# Fitting a minibinder to the loops of a bacterial redox protein

How can one small protein satisfy exposed backbone, greasy side chains and positive charges at once? That was the problem posed by a site on redox-active disulfide protein 2 from Bifidobacterium. All structures and binding effects described here were computed, and none was measured.

Target sequence: MGLFGTSTKKRDTGGNENARVQVMGTGCRKCHALYEAATEALGADQVDYVTDMARIAEAGVMTTPALVMDGTVVSAGKVLTADEIRTLIGERS

Starting binder, 90 residues: SSEEEEVEELLEELLEKLNSADIEIEDLGDGLVEVTFSFVFEGYPFVQPLEAEKDKVNEGTLRDDIKAWARENLHYLVRYIVRKERAAAQ

In the starting model, the binder's third strand formed backbone hydrogen bonds with the target's Met62 and Thr64. Its second helix lay against the target's Leu3, Phe4, Met53 and Met62, while a loop and the second strand met the target's Arg29 and Lys30. Each design below made replacements in the running best binder, initially this one.

## 1. Gly29→Gln/Leu77→Lys

The binder's Gly29, in a loop, grazed target Arg29, while Leu77 in the second helix nestled against target Met53, Ala57 and Met62. This variant's predicted binding was weaker than that of the running best. No reliable pose emerged. Putting a charge in a hydrophobic patch may have been costly, as may losing a flexible glycine.

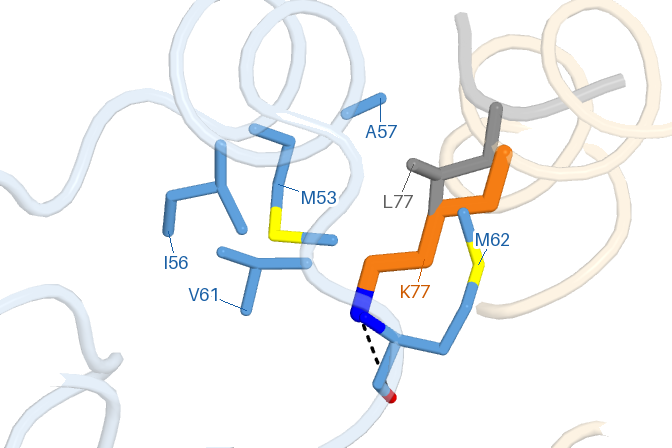
Leu77→Lys, with the old side chain gray, the new one orange, and target Met53, Ala57 and Met62 blue. Each close-up shows one of several predicted models, with close polar atoms joined by dashes; the text counts only contacts that most of the models share.

## 2. Glu51→Arg/Ile66→Phe

On the third strand, Glu51 touched target Ser7 and Cys28, its backbone hydrogen-bonding to the serine. Ile66, in the second helix, met target Phe4. The bottom line was poorer predicted binding.

Phe66 kept that contact and Arg51 bonded to the backbone of target Gly27, but binder Glu34 lost its salt bridge to target Lys30. Arginine may be ill suited to this already positive neighborhood.

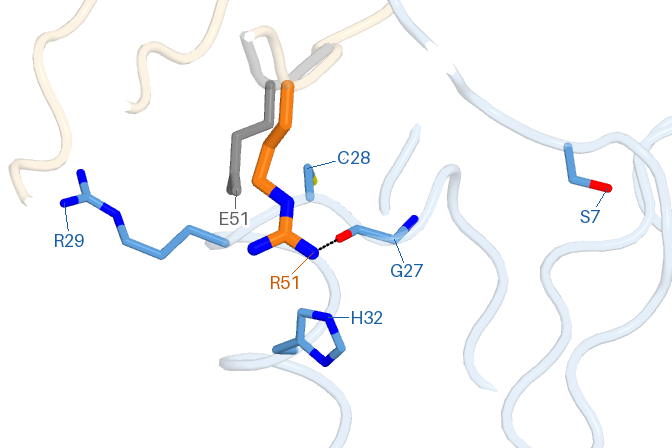
Glu51→Arg beside target Ser7, Gly27, Cys28 and Arg29.

## 3. Val47→Ala/Leu77→His

Val47, on the third strand, paired its backbone with target Met62 and Thr64 and leaned on Thr63. Leu77 occupied the target's Met53, Ala57 and Met62 patch. Predicted binding improved, and this design became the running best.

Ala47 kept the pairing and added a backbone hydrogen bond to target Thr63. His77 gave up target Met53 but held the rest of the patch and bonded to the backbone of target Val61. A smaller side chain may let the strand settle, while histidine offers both packing and polarity. Neither replacement was tested alone.

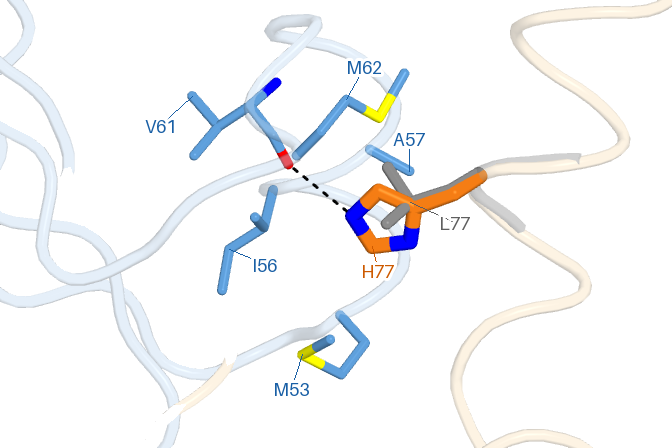
Leu77→His among target Met53, Ala57, Val61 and Met62.

## 4. Gln48→Asp/Tyr76→Leu

The third strand's Gln48 hydrogen-bonded to the target's Thr64 and Met62 backbone, and Tyr76 in the second helix covered target Met53 and Ala54. Binding for this variant was computed to be far weaker than for the running best, with no dependable pose. Aspartate is shorter than glutamine and normally cannot donate a hydrogen bond, which may have mattered alongside the lost aromatic ring.

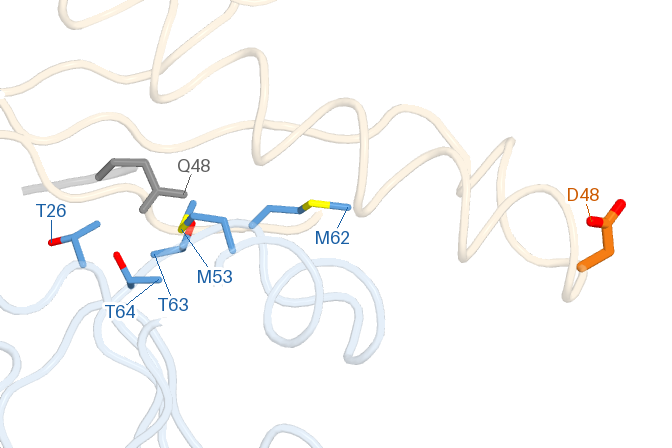
Gln48→Asp laid onto the earlier design's pose, near target Thr26, Met62 and Thr64.

## 5. Glu34→Tyr/Glu51→Lys

Glu34, on the second strand, formed a salt bridge with target Lys30. Glu51 now touched target Cys28 and bonded to the backbone of target Arg29. The verdict was much poorer predicted binding. The binder could not be placed with confidence, but removing two acids and adding a base beside a positive patch plausibly spoiled the charge match.

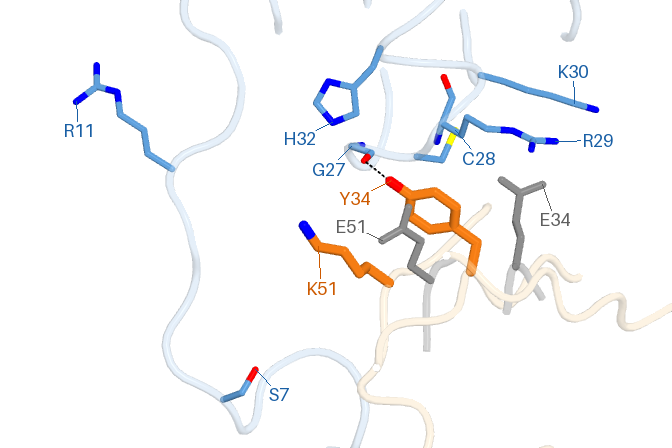
Glu34→Tyr/Glu51→Lys around target Cys28, Arg29 and Lys30.

## 6. Lys56→Ala/Ile81→Ala

Loop residue Lys56 only brushed target Leu3, whereas Ile81 in the second helix pressed against target Met62. Modelled binding was severely impaired. Ala56 still brushed the leucine, but Ala81 had no consistent contact, and new salt bridges elsewhere did not compensate. Lost cover over the target's Met62 seems the likelier cause.

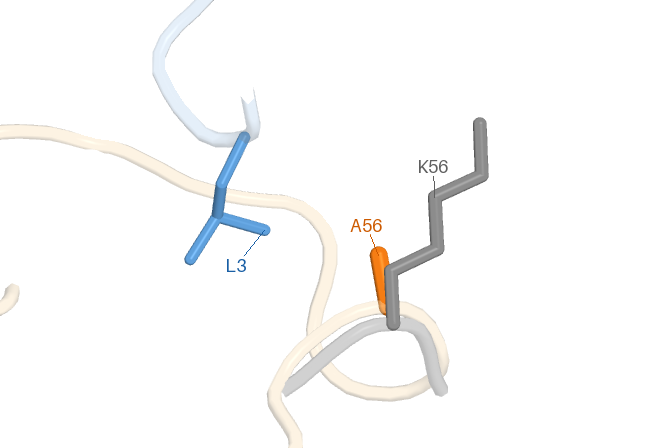
Lys56→Ala next to target Leu3.

## 7. Glu51→Tyr/Tyr80→Ile

Glu51 sat by target Cys28 and Arg29, and the second helix's Tyr80 spanned target Glu58, Gly60 and Met62. This variant was predicted to bind more weakly than the running best.

Tyr51 kept its neighbors and added target Thr8, but Ile80 reached only target Ala57, and binder Ile81 slipped off target Met62. A compact, branched side chain probably could not cover what the broad ring had.

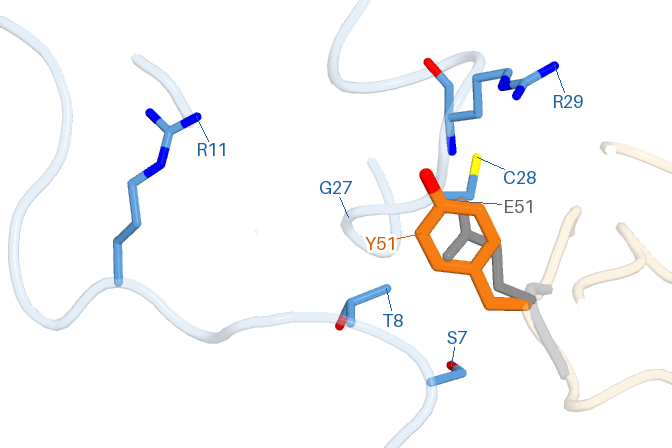
Glu51→Tyr with target Thr8, Cys28 and Arg29.

## 8. Phe46→Leu/Ala47→Phe

These neighbors lay on the third strand, Phe46 against target Met62 and Ala47 against target Thr63. The net result was poorer computed binding. Both contacts and the strand pairing survived, but Phe47 lacked alanine's backbone hydrogen bond to target Thr63. Extra bulk may have hindered close approach, or leucine may have covered the methionine less well.

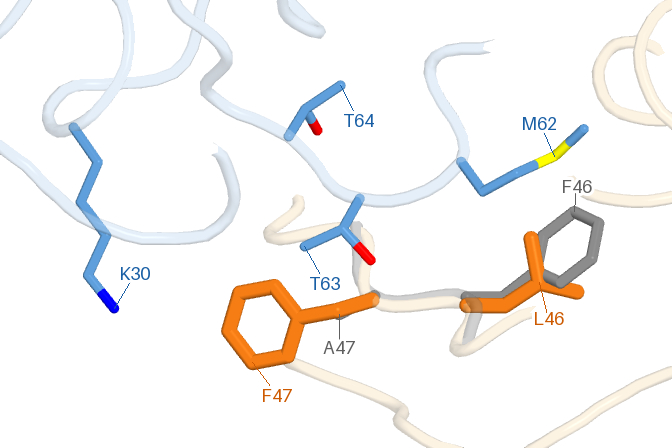
Phe46→Leu/Ala47→Phe along target Met62, Thr63 and Thr64.

## 9. Glu26→Gln/Leu28→Val

The binder's Glu26, on the first strand, scarcely reached target Lys30. Its loop residue Leu28 rested on target Arg29 and bonded to it through the backbone. Predicted binding was preserved, leaving the running best unchanged. Val28 kept both interactions, while Gln26 made no lasting contact, suggesting that neither original side chain was essential.

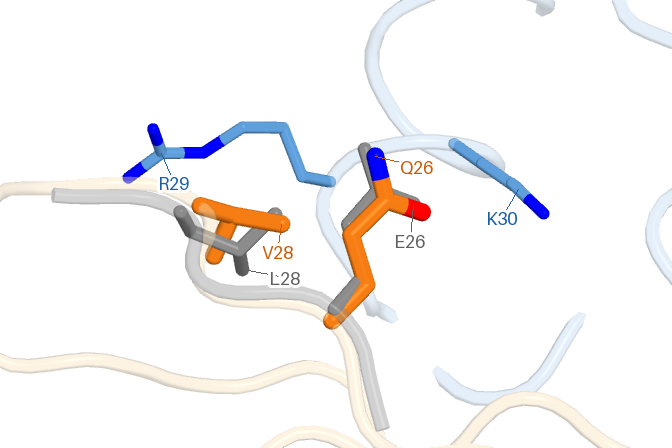
Glu26→Gln/Leu28→Val near target Arg29 and Lys30.

## 10. Leu32→Lys/Phe46→Ala

Leu32, on the second strand, had no regular partner, while Phe46 lay against target Met62. Here the expected binding was far weaker than that of the running best.

Lys32 remained unengaged. Ala46 still touched the methionine, but binder Tyr80 lost it, and binder Ala47 no longer packed against target Thr63. The phenyl ring may have braced the surrounding interface.

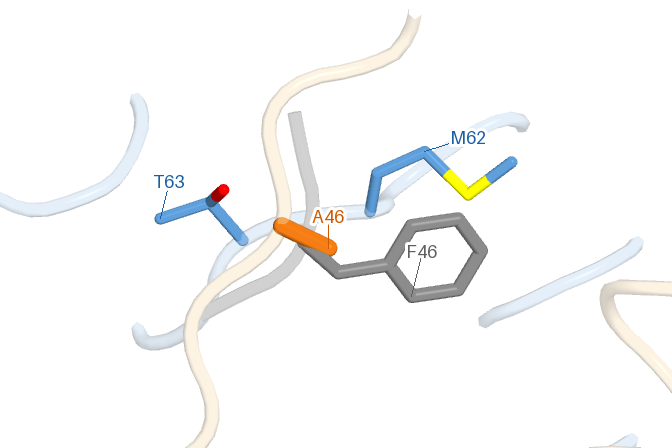
Phe46→Ala beside target Met62 and Thr63.

## 11. Leu28→Trp/Glu51→Thr

The binder's Leu28 and Glu51 both engaged target Arg29, and the glutamate also touched target Cys28. On balance, predicted binding was unaffected, and the pair was not kept.

Trp28 stayed against the arginine without the backbone hydrogen bond, and Thr51 made only glancing contacts. New salt bridges, from binder Glu26 to target Lys30 and binder Asp30 to target Arg29, may have offset the losses.

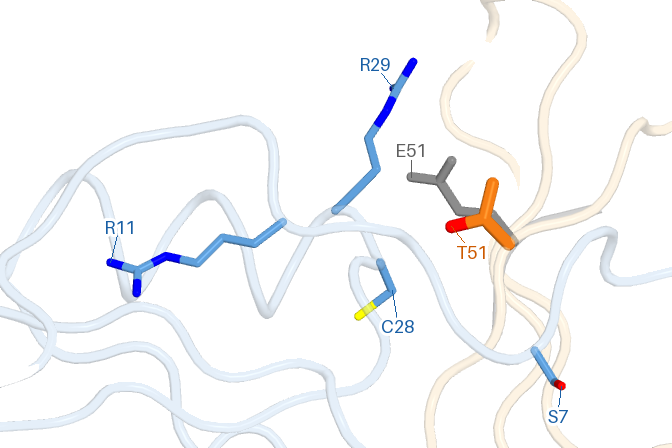
Glu51→Thr near target Ser7, Cys28 and Arg29.

## 12. Pro49→Val/Glu72→Tyr

Pro49, on the third strand, touched target Cys28 and Thr64, with a backbone hydrogen bond to target Thr26. Glu72 in the second helix had no stable contact. Computed binding held level, so the running best stood. Val49 lost only the Thr64 contact, and Tyr72 skimmed target Thr6. Valine apparently filled most of proline's role.

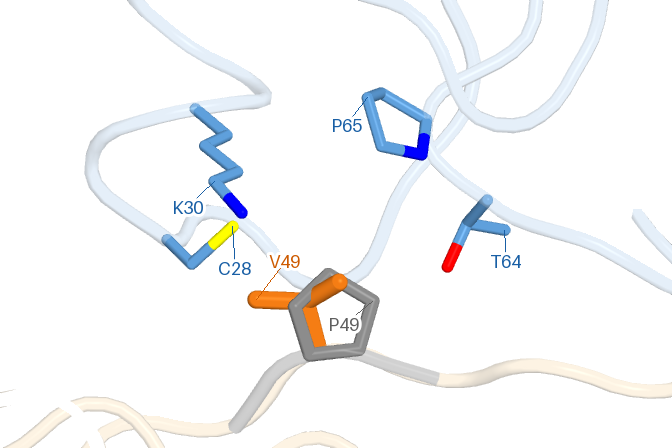
Pro49→Val among target Cys28, Lys30, Thr64 and Pro65.

## 13. Pro45→Lys/Asn73→Lys

The third strand's Pro45 bonded through its backbone to target Thr63, and the second helix's Asn73 touched target Met53. This variant's predicted binding was on par with that of the running best, which stayed in place. The lysines retained both interactions, probably because a backbone bond needs no particular side chain and lysine's hydrocarbon stem can lie against methionine.

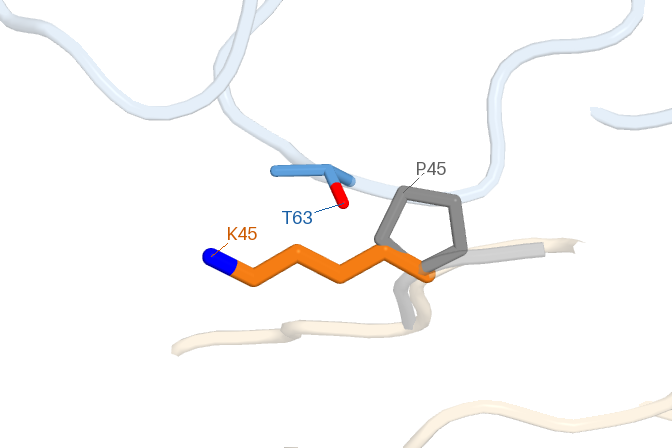
Pro45→Lys next to target Thr63.

## 14. Glu8→Arg/Gln48→His

Glu8, in the first helix, made no sustained contact, while Gln48 bonded to the target's Thr64 and Met62 backbone. The bottom line was improved predicted binding, and both replacements were carried forward.

His48 preserved those hydrogen bonds and added packing against target Thr26 and Thr64. A ring that fills space while satisfying polar groups is the likely explanation. Arg8 stayed out of the interface, although a contribution from it cannot be excluded.

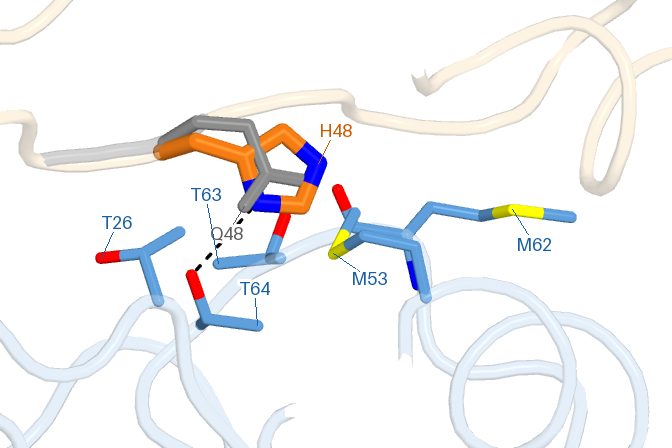
Gln48→His with target Thr26, Met62 and Thr64.

## 15. Leu32→Met/Glu34→Met

On the second strand, Leu32 still lacked a partner and Glu34 held its salt bridge to target Lys30. Binding improved in the prediction, making this the running best.

Met34 lay against target Cys28 and Lys30, and Met32 grazed target Arg29. Binder Asp30 gained a salt bridge to that arginine, and binder Pro49 reached the lysine. Flexible methionine may suit the nonpolar parts of this patch while nearby acids meet its charge, though the two replacements were not separated.

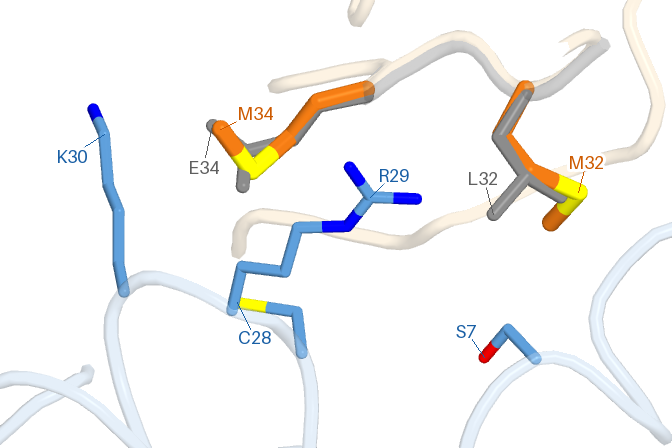
Leu32→Met/Glu34→Met around target Cys28, Arg29 and Lys30.

## 16. Glu51→Arg/Leu62→Phe

By now Glu51 touched target Cys28 and held target Arg29 through both a salt bridge and a hydrogen bond to its backbone. The binder's Leu62, in the second helix, just reached target Leu3 and Phe4. This variant was predicted to bind far more weakly than the running best.

Phe62 settled against target Phe4, but binder Val35 lost that contact. Arg51 abandoned the glutamate's partners, and binder Asp30 lost its salt bridge. Repulsion from target Arg29 would fit both this result and the earlier basic replacements at binder position 51.

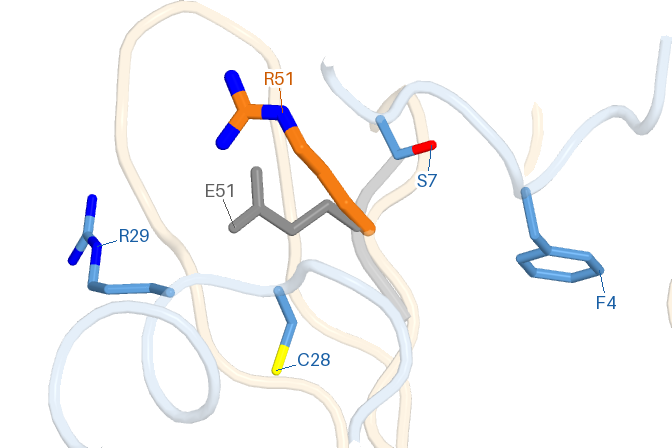
Glu51→Arg with target Phe4, Ser7, Cys28 and Arg29.

## 17. Phe46→Tyr/Ala47→Tyr

Phe46 still covered target Met62, and Ala47 ran along target Met62 through Thr64. The upshot was poorer modelled binding.

Tyr46 kept its contact, and Tyr47 stayed paired and reached target Gly77. However, binder position 47 lost its hydrogen bond to target Thr63, binder His77 lost its bond to target Val61, and binder Tyr80 left the methionine. Crowding along the strand again seems plausible.

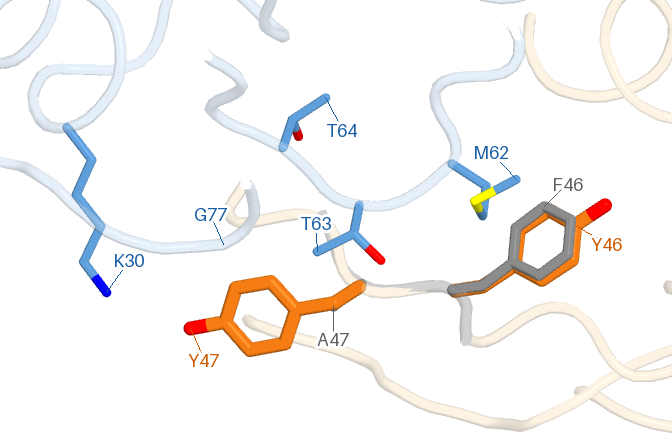
Phe46→Tyr/Ala47→Tyr beside target Met62, Thr63, Thr64 and Gly77.

## 18. Leu28→Met/Tyr80→Phe

The binder's Leu28 rested on target Arg29, and Tyr80 spread over target Glu58, Gly60 and Met62. Predicted binding was preserved, and the replacements were not adopted. Both new side chains kept the same partners, suggesting that the ring at binder position 80 mattered more than its hydroxyl.

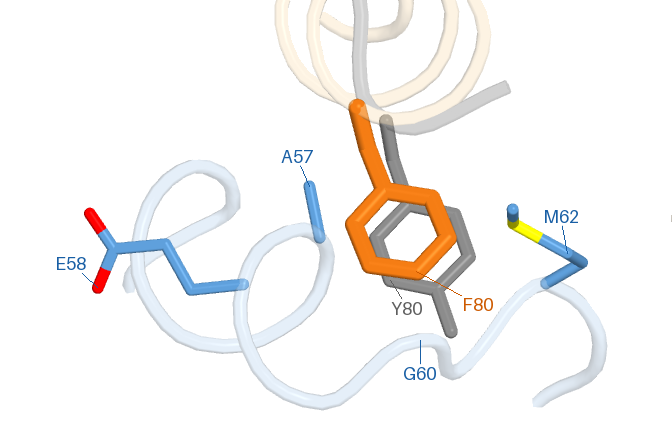
Tyr80→Phe over target Ala57, Glu58, Gly60 and Met62.

## The resulting binder

Design 15 was the best overall, with far stronger predicted binding than the start and a confidently modelled interface. It carried Glu8→Arg/Leu32→Met/Glu34→Met/Val47→Ala/Gln48→His/Leu77→His.

Final sequence: SSEEEEVRELLEELLEKLNSADIEIEDLGDGMVMVTFSFVFEGYPFAHPLEAEKDKVNEGTLRDDIKAWARENLHYHVRYIVRKERAAAQ

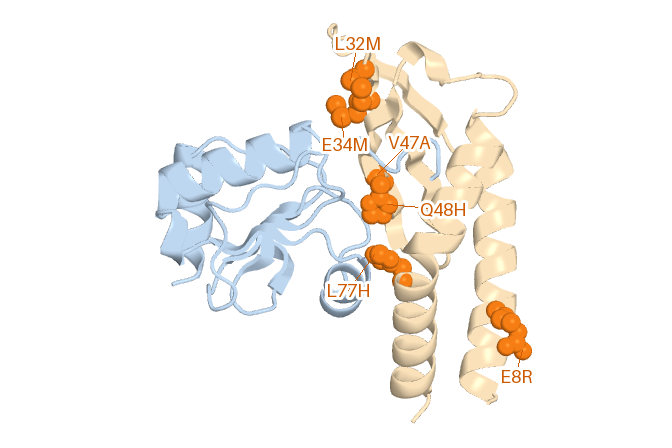
The whole final complex, with the target pale blue, the binder pale orange and side chains that differ from the start as orange spheres.

## What this target wants

Because replacements came in pairs, the preferences of single positions remain inferences. The predictions favor a binder strand paired with the target's backbone at Met62 and Thr64, carrying a small residue at binder position 47 and one that both packs and hydrogen-bonds, such as histidine, at 48.

They also favor enclosing the target's Met62, using the binder's Phe46, His77, an aromatic ring at 80 and a substantial hydrophobic residue at 81. Binder Val35, Leu50, Ile66 and Trp69 covered the target's Phe4 at both start and finish, though that patch was little explored.

Near the target's Cys28, Arg29 and Lys30, the favored arrangement combines methionine at binder position 34 with acids at 30 and 51. Binder positions 26, 28, 45, 49, 72 and 73 tolerated the replacements tried.

The predictions argue against positive charge at binder position 51, lysine at 77, aspartate at 48, large rings at 47, and trimming the side chains that surround the target's Met62.